Interviewer: The target is a thioesterase domain-containing protein from Myxococcia.

Target sequence: MSQENSDFNTALGIKSERSEDGVCEMTLDVDARHMSIAQRVHGGVFFTMLDTAMGSAVASTLEEGRGCATIEAKINYFRPVQQGRIRVIARCVNKSRRTAYTEGEVLDAEDRLICKGTGTFMLTETMTQKEREGG

Starting minibinder: GKEEAERIERAAEQLRDSMLEATGDAETAEQAYRLALWKVRRNPGMSVQQALDFIEFFSSAARGGTPEQQAELKRYIERRLARAEAEESS

This is the structural model for those sequences.
Amino acid sequence: MSQENSDFNTALGIKSERSEDGVCEMTLDVDARHMSIAQRVHGGVFFTMLDTAMGSAVASTLEEGRGCATIEAKINYFRPVQQGRIRVIARCVNKSRRTAYTEGEVLDAEDRLICKGTGTFMLTETMTQKEREGG
Amino acid sequence: GKEEAERIERAAEQLRDSMLEATGDAETAEQAYRLALWKVRRNPGMSVQQALDFIEFFSSAARGGTPEQQAELKRYIERRLARAEAEESS
Repeated sequence: MSQENSDFNTALGIKSERSEDGVCEMTLDVDARHMSIAQRVHGGVFFTMLDTAMGSAVASTLEEGRGCATIEAKINYFRPVQQGRIRVIARCVNKSRRTAYTEGEVLDAEDRLICKGTGTFMLTETMTQKEREGG
Repeated sequence: GKEEAERIERAAEQLRDSMLEATGDAETAEQAYRLALWKVRRNPGMSVQQALDFIEFFSSAARGGTPEQQAELKRYIERRLARAEAEESS
């Protein structure tokens, strides 16, 4: 993983646990960076985790040197989070010659469903600068 | 619409203010503003509320980060914006 991807993950506190065989898992220990004035985790944190994990799940199915870019991502929120570790699990559901479709979900430390998302990605012939930077 | 675009614009301005307060660096603050609007524009599937939440997250990361974490965020913003501008020039 490039130094640029490490800077992105570190800046936002997102840790990659694994990314293989069309599945990606990432975690985040909630701290002050993630908190809204309403004393709960911003929805943008969940969006970022889902988009990143879904893209990584797609990338894990590609030959070395190839990559992907987000065309569209949508998220539905179900439950707030105020503290603790959260994790995202994303998978590549379908892949064609030029696009991939993904699903993902974010869970809290007690495995309660926080939010669920879907994403569509364009497959590229070479790894994009976004993929090198993790975001 | 016009009202929605203005809400997104105001959120990006607040991000700029947060970055300036956190870092003391006016150039980085302006770069954060431009990058936020660029990212929202590039993701047409993002709802207005998702865009506002995304921008507000960057603001919180700037305010809540340690100096080292803020430096990492600054490097990311600078590199990503440079890439975005190069893509538009191609």

Designer: All structures and binding effects here are computed predictions, not laboratory measurements.

Interviewer: The first trial pairs N43R with G45W. What happens?

Designer: It ranks better and becomes the template. In the binder's loop, Gly45 only grazes the target, whereas Trp45 lies against target Phe47, Asp51, Thr70, Ile71 and Ala73. Arg43 brushes target Glu4, where Asn43 had no lasting contact. The ring's added coverage is the likelier cause, but neither swap is isolated.

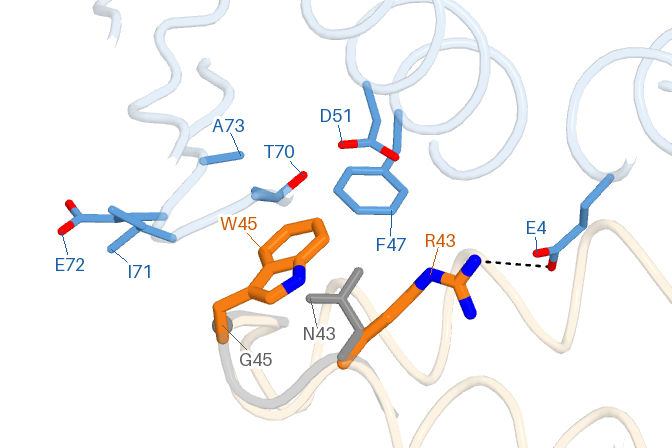
G45W and N43R near target Phe47, Thr70 and Ile71, with the old binder overlaid on the new pose, old side chains gray, new ones orange and target residues blue. These views use one predicted model apiece and draw its polar contacts as dashes; the description keeps to bonds found in a majority of the models.

Interviewer: What about E87R, in the binder's fourth helix?

Designer: The rank is about the same, so the template stays. Glu87 rests against target Lys130, while arginine only skims Gln129. That contact seems dispensable, even with the charge reversed.

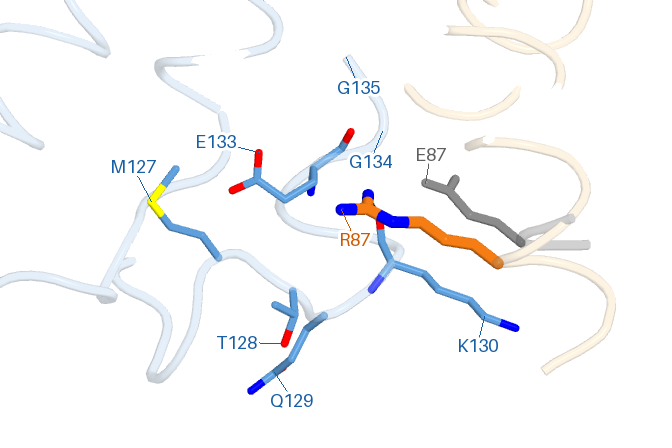
E87R beside target Gln129 and Lys130.

Interviewer: And G64Y, in the third helix?

Designer: Predicted affinity is essentially unchanged, and the swap is dropped. Tyrosine leans on target Ala32, which glycine hardly reaches, but binder Ala61 loses its backbone hydrogen bond to target Arg33. Gains and losses may cancel.

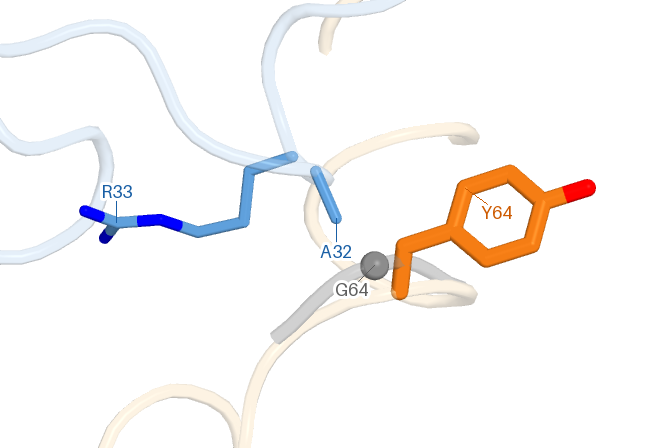
G64Y beside target Ala32 and Arg33.

Interviewer: How does R83S fare?

Designer: It is superior by the score and joins the template. Arg83, in the fourth helix, only grazes target Glu133, while serine nestles against it. Binder Arg43 and Glu87 also gain contacts with target Lys130 and Gln129, respectively. Removing a long side chain may let this region settle closer.

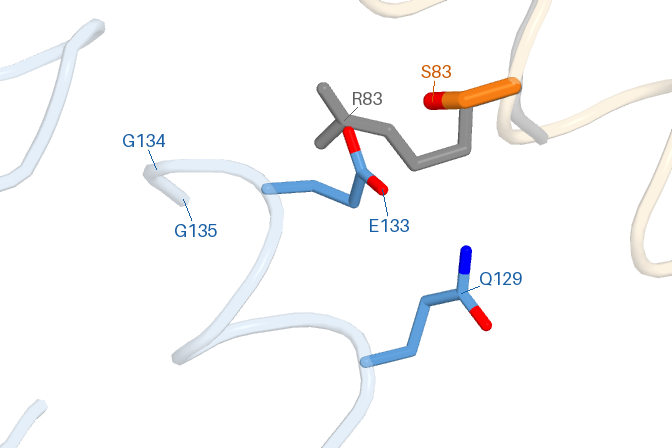
R83S near target Gln129 and Glu133.

Interviewer: What does F57I do in the third helix?

Designer: It is predicted to stabilize the complex, and it is carried forward. Phenylalanine contacts target Leu12, His34, Gly44, Val45 and Thr48. Isoleucine keeps Leu12 and Gly44 and trades the rest for Phe8 and His42, while binder Arg63 gains a hydrogen bond to the backbone of target Met35. A smaller hydrophobic group may seat the helix more comfortably.

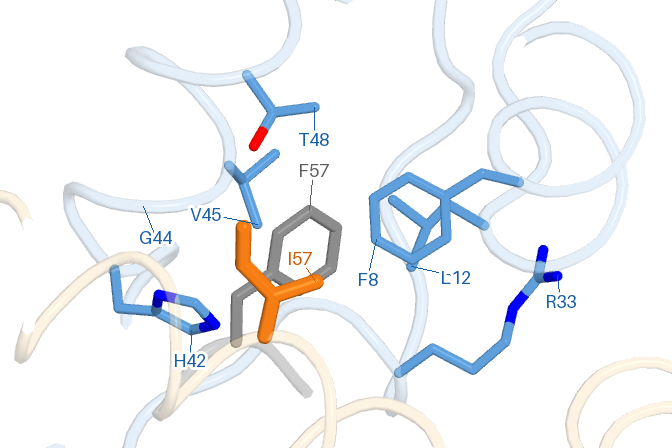
F57I among target Phe8, Leu12, His42 and Gly44.

Interviewer: And next door, E56D?

Designer: That ranks worse, so Glu56 stays. Both residues touch target His42, and aspartate adds a hydrogen bond to it. However, binder Ser60 loses its hydrogen bonds to His42 and the target's Arg33 backbone, and binder Ile57 loses touch with His42. The shorter acid seems to gain its bond at its neighbors' expense.

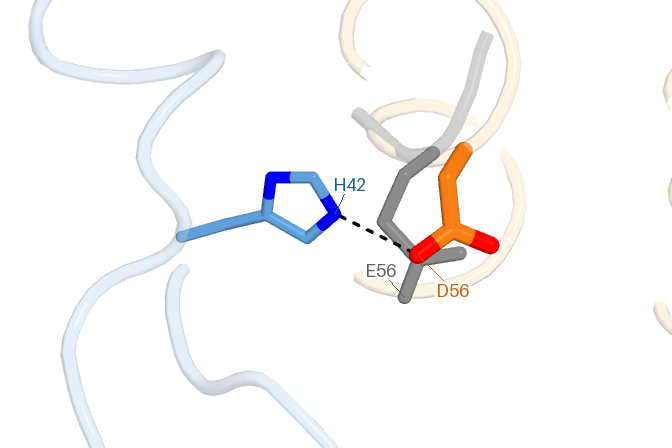
E56D beside target His42.

Interviewer: Back in the loop, what comes of M46F?

Designer: Predicted affinity is lower, and the template keeps methionine. Met46 rests on target Phe47, but phenylalanine finds no lasting partner, and binder Trp45 slips off target Glu72. A flexible chain probably fits where a rigid ring cannot.

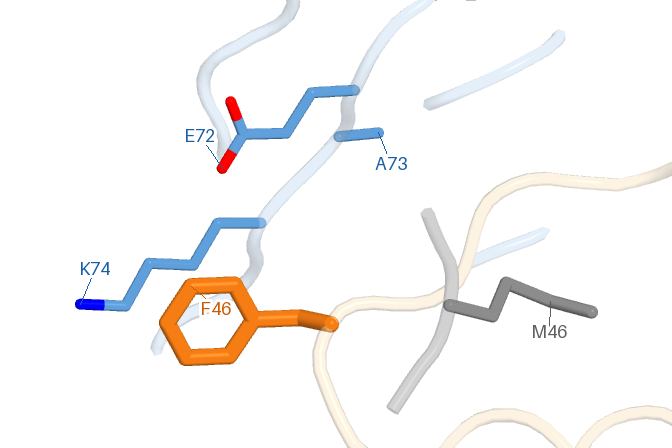
M46F near target Glu72, Ala73 and Lys74, with the old binder overlaid on the new pose.

Interviewer: Suppose R43K and E56D go in together?

Designer: The pair is inferior by the score and is set aside. Arg43 forms a salt bridge with target Glu133, despite the like charge of nearby Lys130; lysine holds no contact. Asp56 again bonds to target His42 while binder Ser60 loses its bonds. Since E56D alone also ranks worse, lysine's share is unclear.

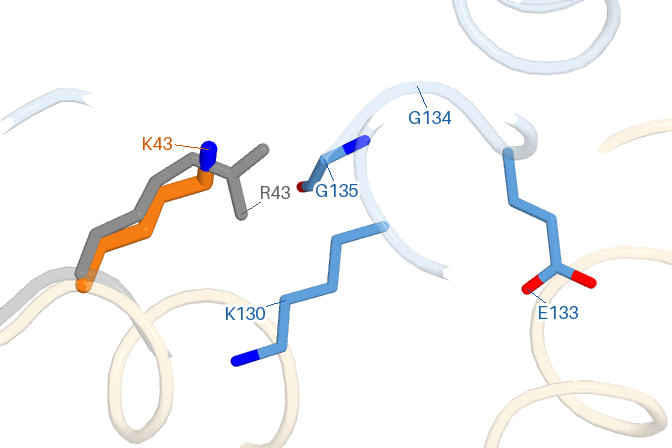
R43K near target Lys130 and Glu133.

Interviewer: What about S83A?

Designer: It ranks level with the template, which keeps serine. Serine now just brushes target Gln129, and alanine just brushes Glu133. The hydroxyl appears unnecessary, suggesting that the earlier gain comes from shedding arginine.

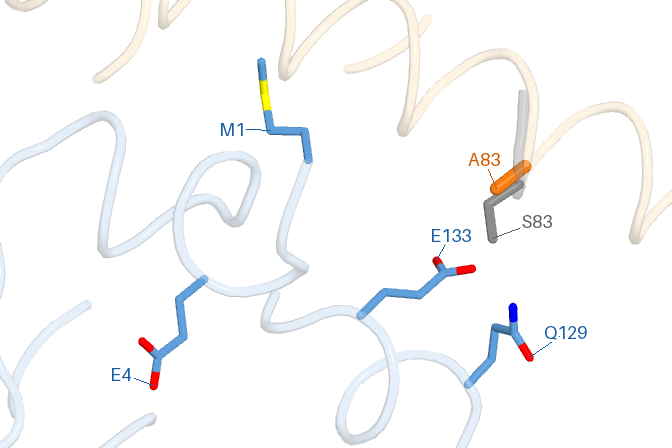
S83A near target Gln129 and Glu133.

Interviewer: How about R63N, in the third helix?

Designer: It is predicted to impair binding and is not kept. Arginine hydrogen-bonds to the backbone of target Met35, which asparagine seems too short to reach. Binder Arg80 also loses its salt bridge to target Glu133, though binder Arg79 gains one to Asp7.

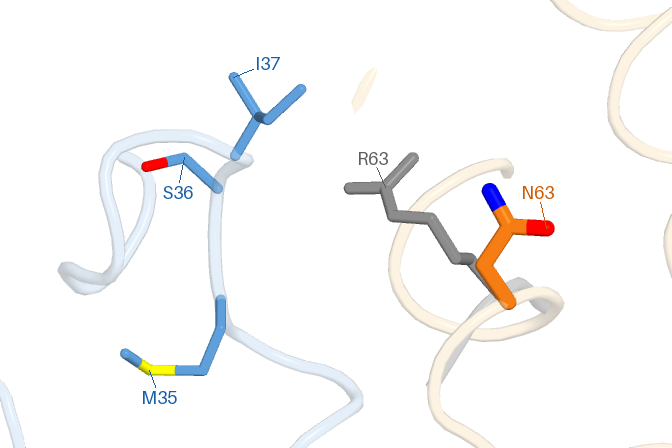
R63N near target Met35, Ser36 and Ile37.

Interviewer: And R80H, in the fourth helix?

Designer: The rank hardly moves, so Arg80 remains. Histidine gives up the salt bridge to target Glu133, instead touching Glu4 and hydrogen-bonding to Asp7. Binder Arg79 bridges to that aspartate too. These acidic partners appear to compensate for one another.

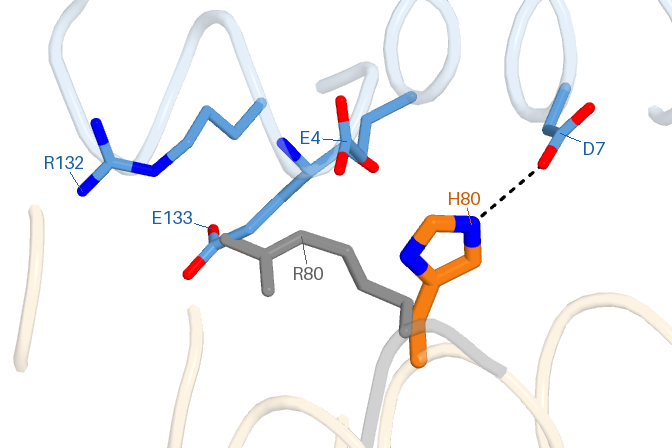
R80H among target Glu4, Asp7 and Glu133.

Interviewer: What happens with W45E plus S60L?

Designer: Together they are predicted to destabilize the complex, and neither is adopted. Glu45 retains target Thr70 and Ile71 but loses tryptophan's contacts with Phe47, Glu72 and Ala73. Leu60 touches target Met35, Ser36 and His42, but its side chain cannot hydrogen-bond, and serine's bonds to Arg33 and His42 vanish. Either loss could be responsible.

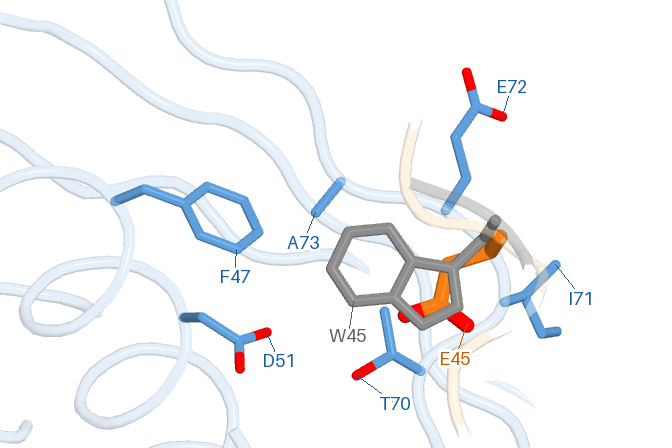
W45E near target Phe47, Thr70 and Ile71.

Interviewer: Where does I57Y land?

Designer: It ranks far worse, so isoleucine stays. Tyrosine hydrogen-bonds to the backbone of target Leu12 and reaches Ile14, His34, Val45 and Thr48. Yet it leaves Phe8 and His42, and binder Arg63 loses its bond to target Met35. As with phenylalanine, the ring may be too bulky for the helix to sit well, despite touching more of the target.

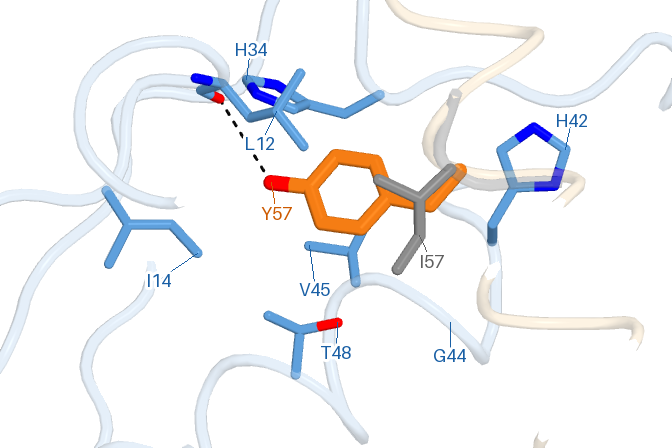
I57Y among target Leu12, Ile14, His34 and Val45.

Interviewer: And R42M with D53N?

Designer: Predicted affinity is lower, and the template stands. Neither residue at binder position 42, in the second helix, holds on to the target. Asp53, in the third, skims target His42, Gly43 and Gly44, and asparagine only Gly44. Binder Ile57 loses His42, but these small changes give no clear explanation.

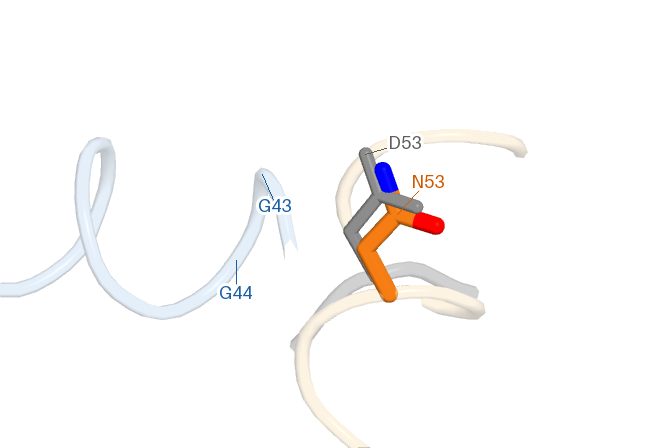
D53N near target Gly43 and Gly44.

Interviewer: What about combining I57F and S60L?

Designer: That is far inferior by the score and is discarded. Phe57 gains target Val45 but loses Phe8, and Leu60 touches His42 without serine's hydrogen bonds. Binder Ala61 and Arg63 also lose their bonds to the backbone of target Arg33 and Met35. Phenylalanine already trails isoleucine on its own, and leucine may add to the cost.

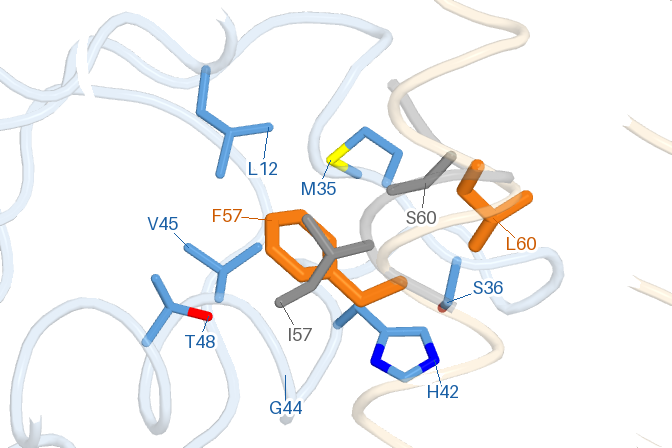
I57F and S60L near target Leu12, Met35, His42 and Val45.

Interviewer: How does Q50Y do, in the third helix?

Designer: It ranks worse, so Gln50 is retained. Both side chains lie against target Phe47, but only glutamine hydrogen-bonds to the backbone of Ala73. Losing that bond is the likely cost.

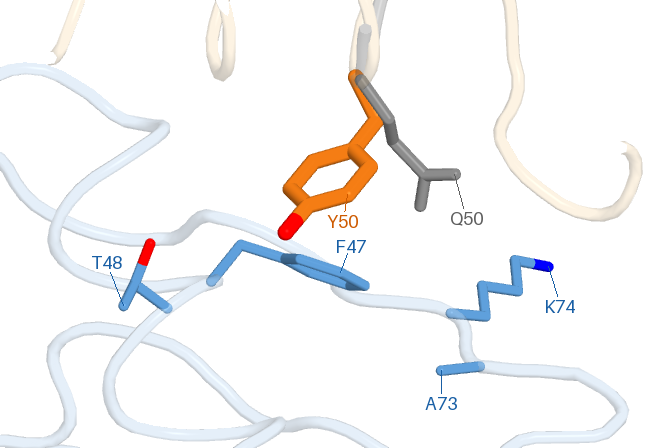
Q50Y near target Phe47 and Ala73.

Interviewer: And R43G together with W45V?

Designer: Predicted affinity is much lower, and both are left out. Glycine forfeits Arg43's salt bridge to target Glu133. Val45 touches target Glu72 and makes a backbone hydrogen bond with Ile71, but no longer covers Phe47, Thr70 or Ala73. The loop probably loses its anchoring, though the swaps cannot be weighed separately.

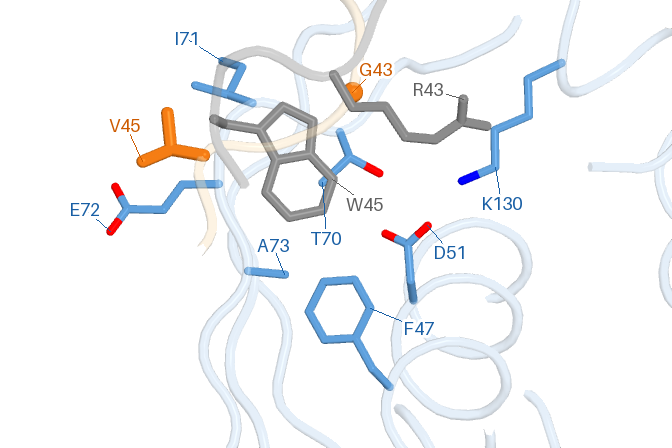
W45V and R43G near target Phe47, Ile71, Glu72 and Lys130.

Interviewer: What do E72Y and S83D do, both in the fourth helix?

Designer: They leave the rank about where it is, and the template is unchanged. Tyr72 settles against target Thr10 and Ala11, which glutamate only grazes, and hydrogen-bonds to Asp7. Asp83 loses serine's faint touch on target Gln129. Either both matter little or their effects offset.

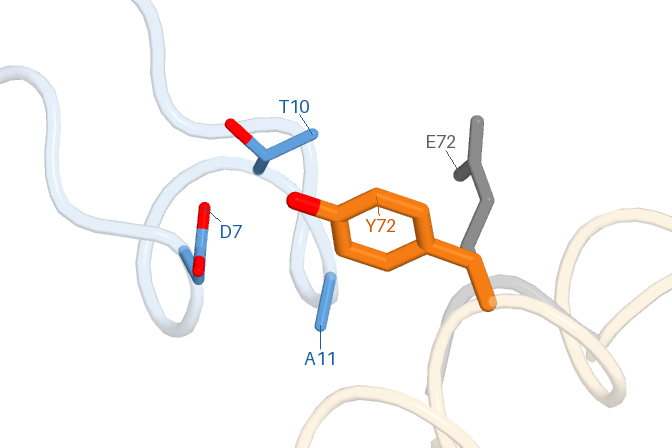
E72Y beside target Asp7, Thr10 and Ala11.

Interviewer: And W45F with R80K?

Designer: Predicted affinity is about equal, so the template holds. Phe45 keeps tryptophan's contacts with target Phe47, Thr70, Ile71 and Ala73, missing only Glu72. Lys80 preserves the salt bridge to target Glu133. Each swap conserves the original chemistry, which seems sufficient.

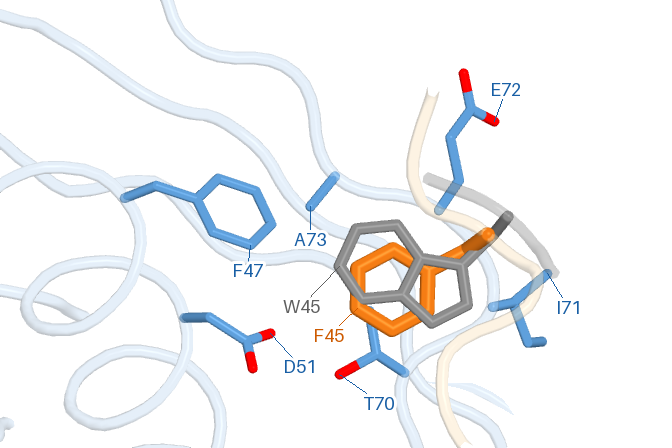
W45F against target Phe47, Thr70, Ile71 and Ala73.

Interviewer: Which design comes out best overall?

Designer: The template carrying N43R, G45W, F57I and R83S. It ranks far better than the start, and its interface is predicted with confidence.

Final sequence: GKEEAERIERAAEQLRDSMLEATGDAETAEQAYRLALWKVRRRPWMSVQQALDFIEIFSSAARGGTPEQQAELKRYIERRLASAEAEESS

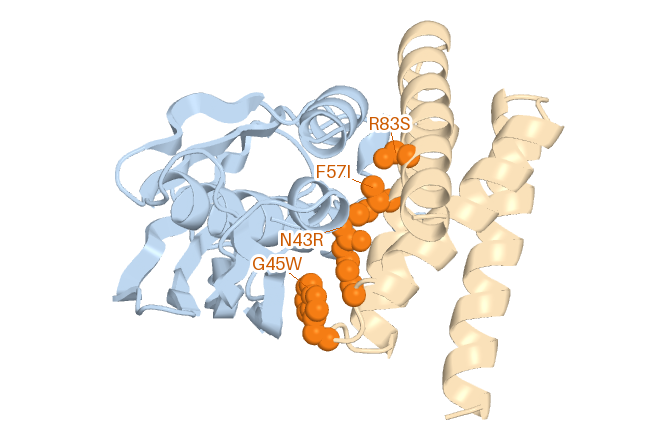
The final complex, with the target pale blue, the binder pale orange and side chains that differ from the start as orange spheres.

Interviewer: So what does this target want from a binder?

Designer: The predictions favor an aromatic ring at binder position 45 and flexible methionine at 46, both against target Phe47. At 57 they favor compact, hydrophobic isoleucine, facing target Phe8, Leu12, His42 and Gly44. Around these, they favor hydrogen bonds to the target's backbone: binder Gln50 to Ala73, Ser60 to Arg33 and Arg63 to Met35. Binder Glu56 and Ser60 also engage target His42.

Near target Glu133, short side chains suit binder position 83, and Arg43 supplies a salt bridge, though its separate value is uncertain. Binder positions 64, 72, 80 and 87 appear tolerant.

The predictions disfavor rings at binder positions 46, 50 and 57, and shorter side chains at 56 and 63. Designs with leucine at 60, or glutamate or valine at 45, also rank worse, though always alongside another swap. An added contact tends not to help when it costs the neighbors their hydrogen bonds.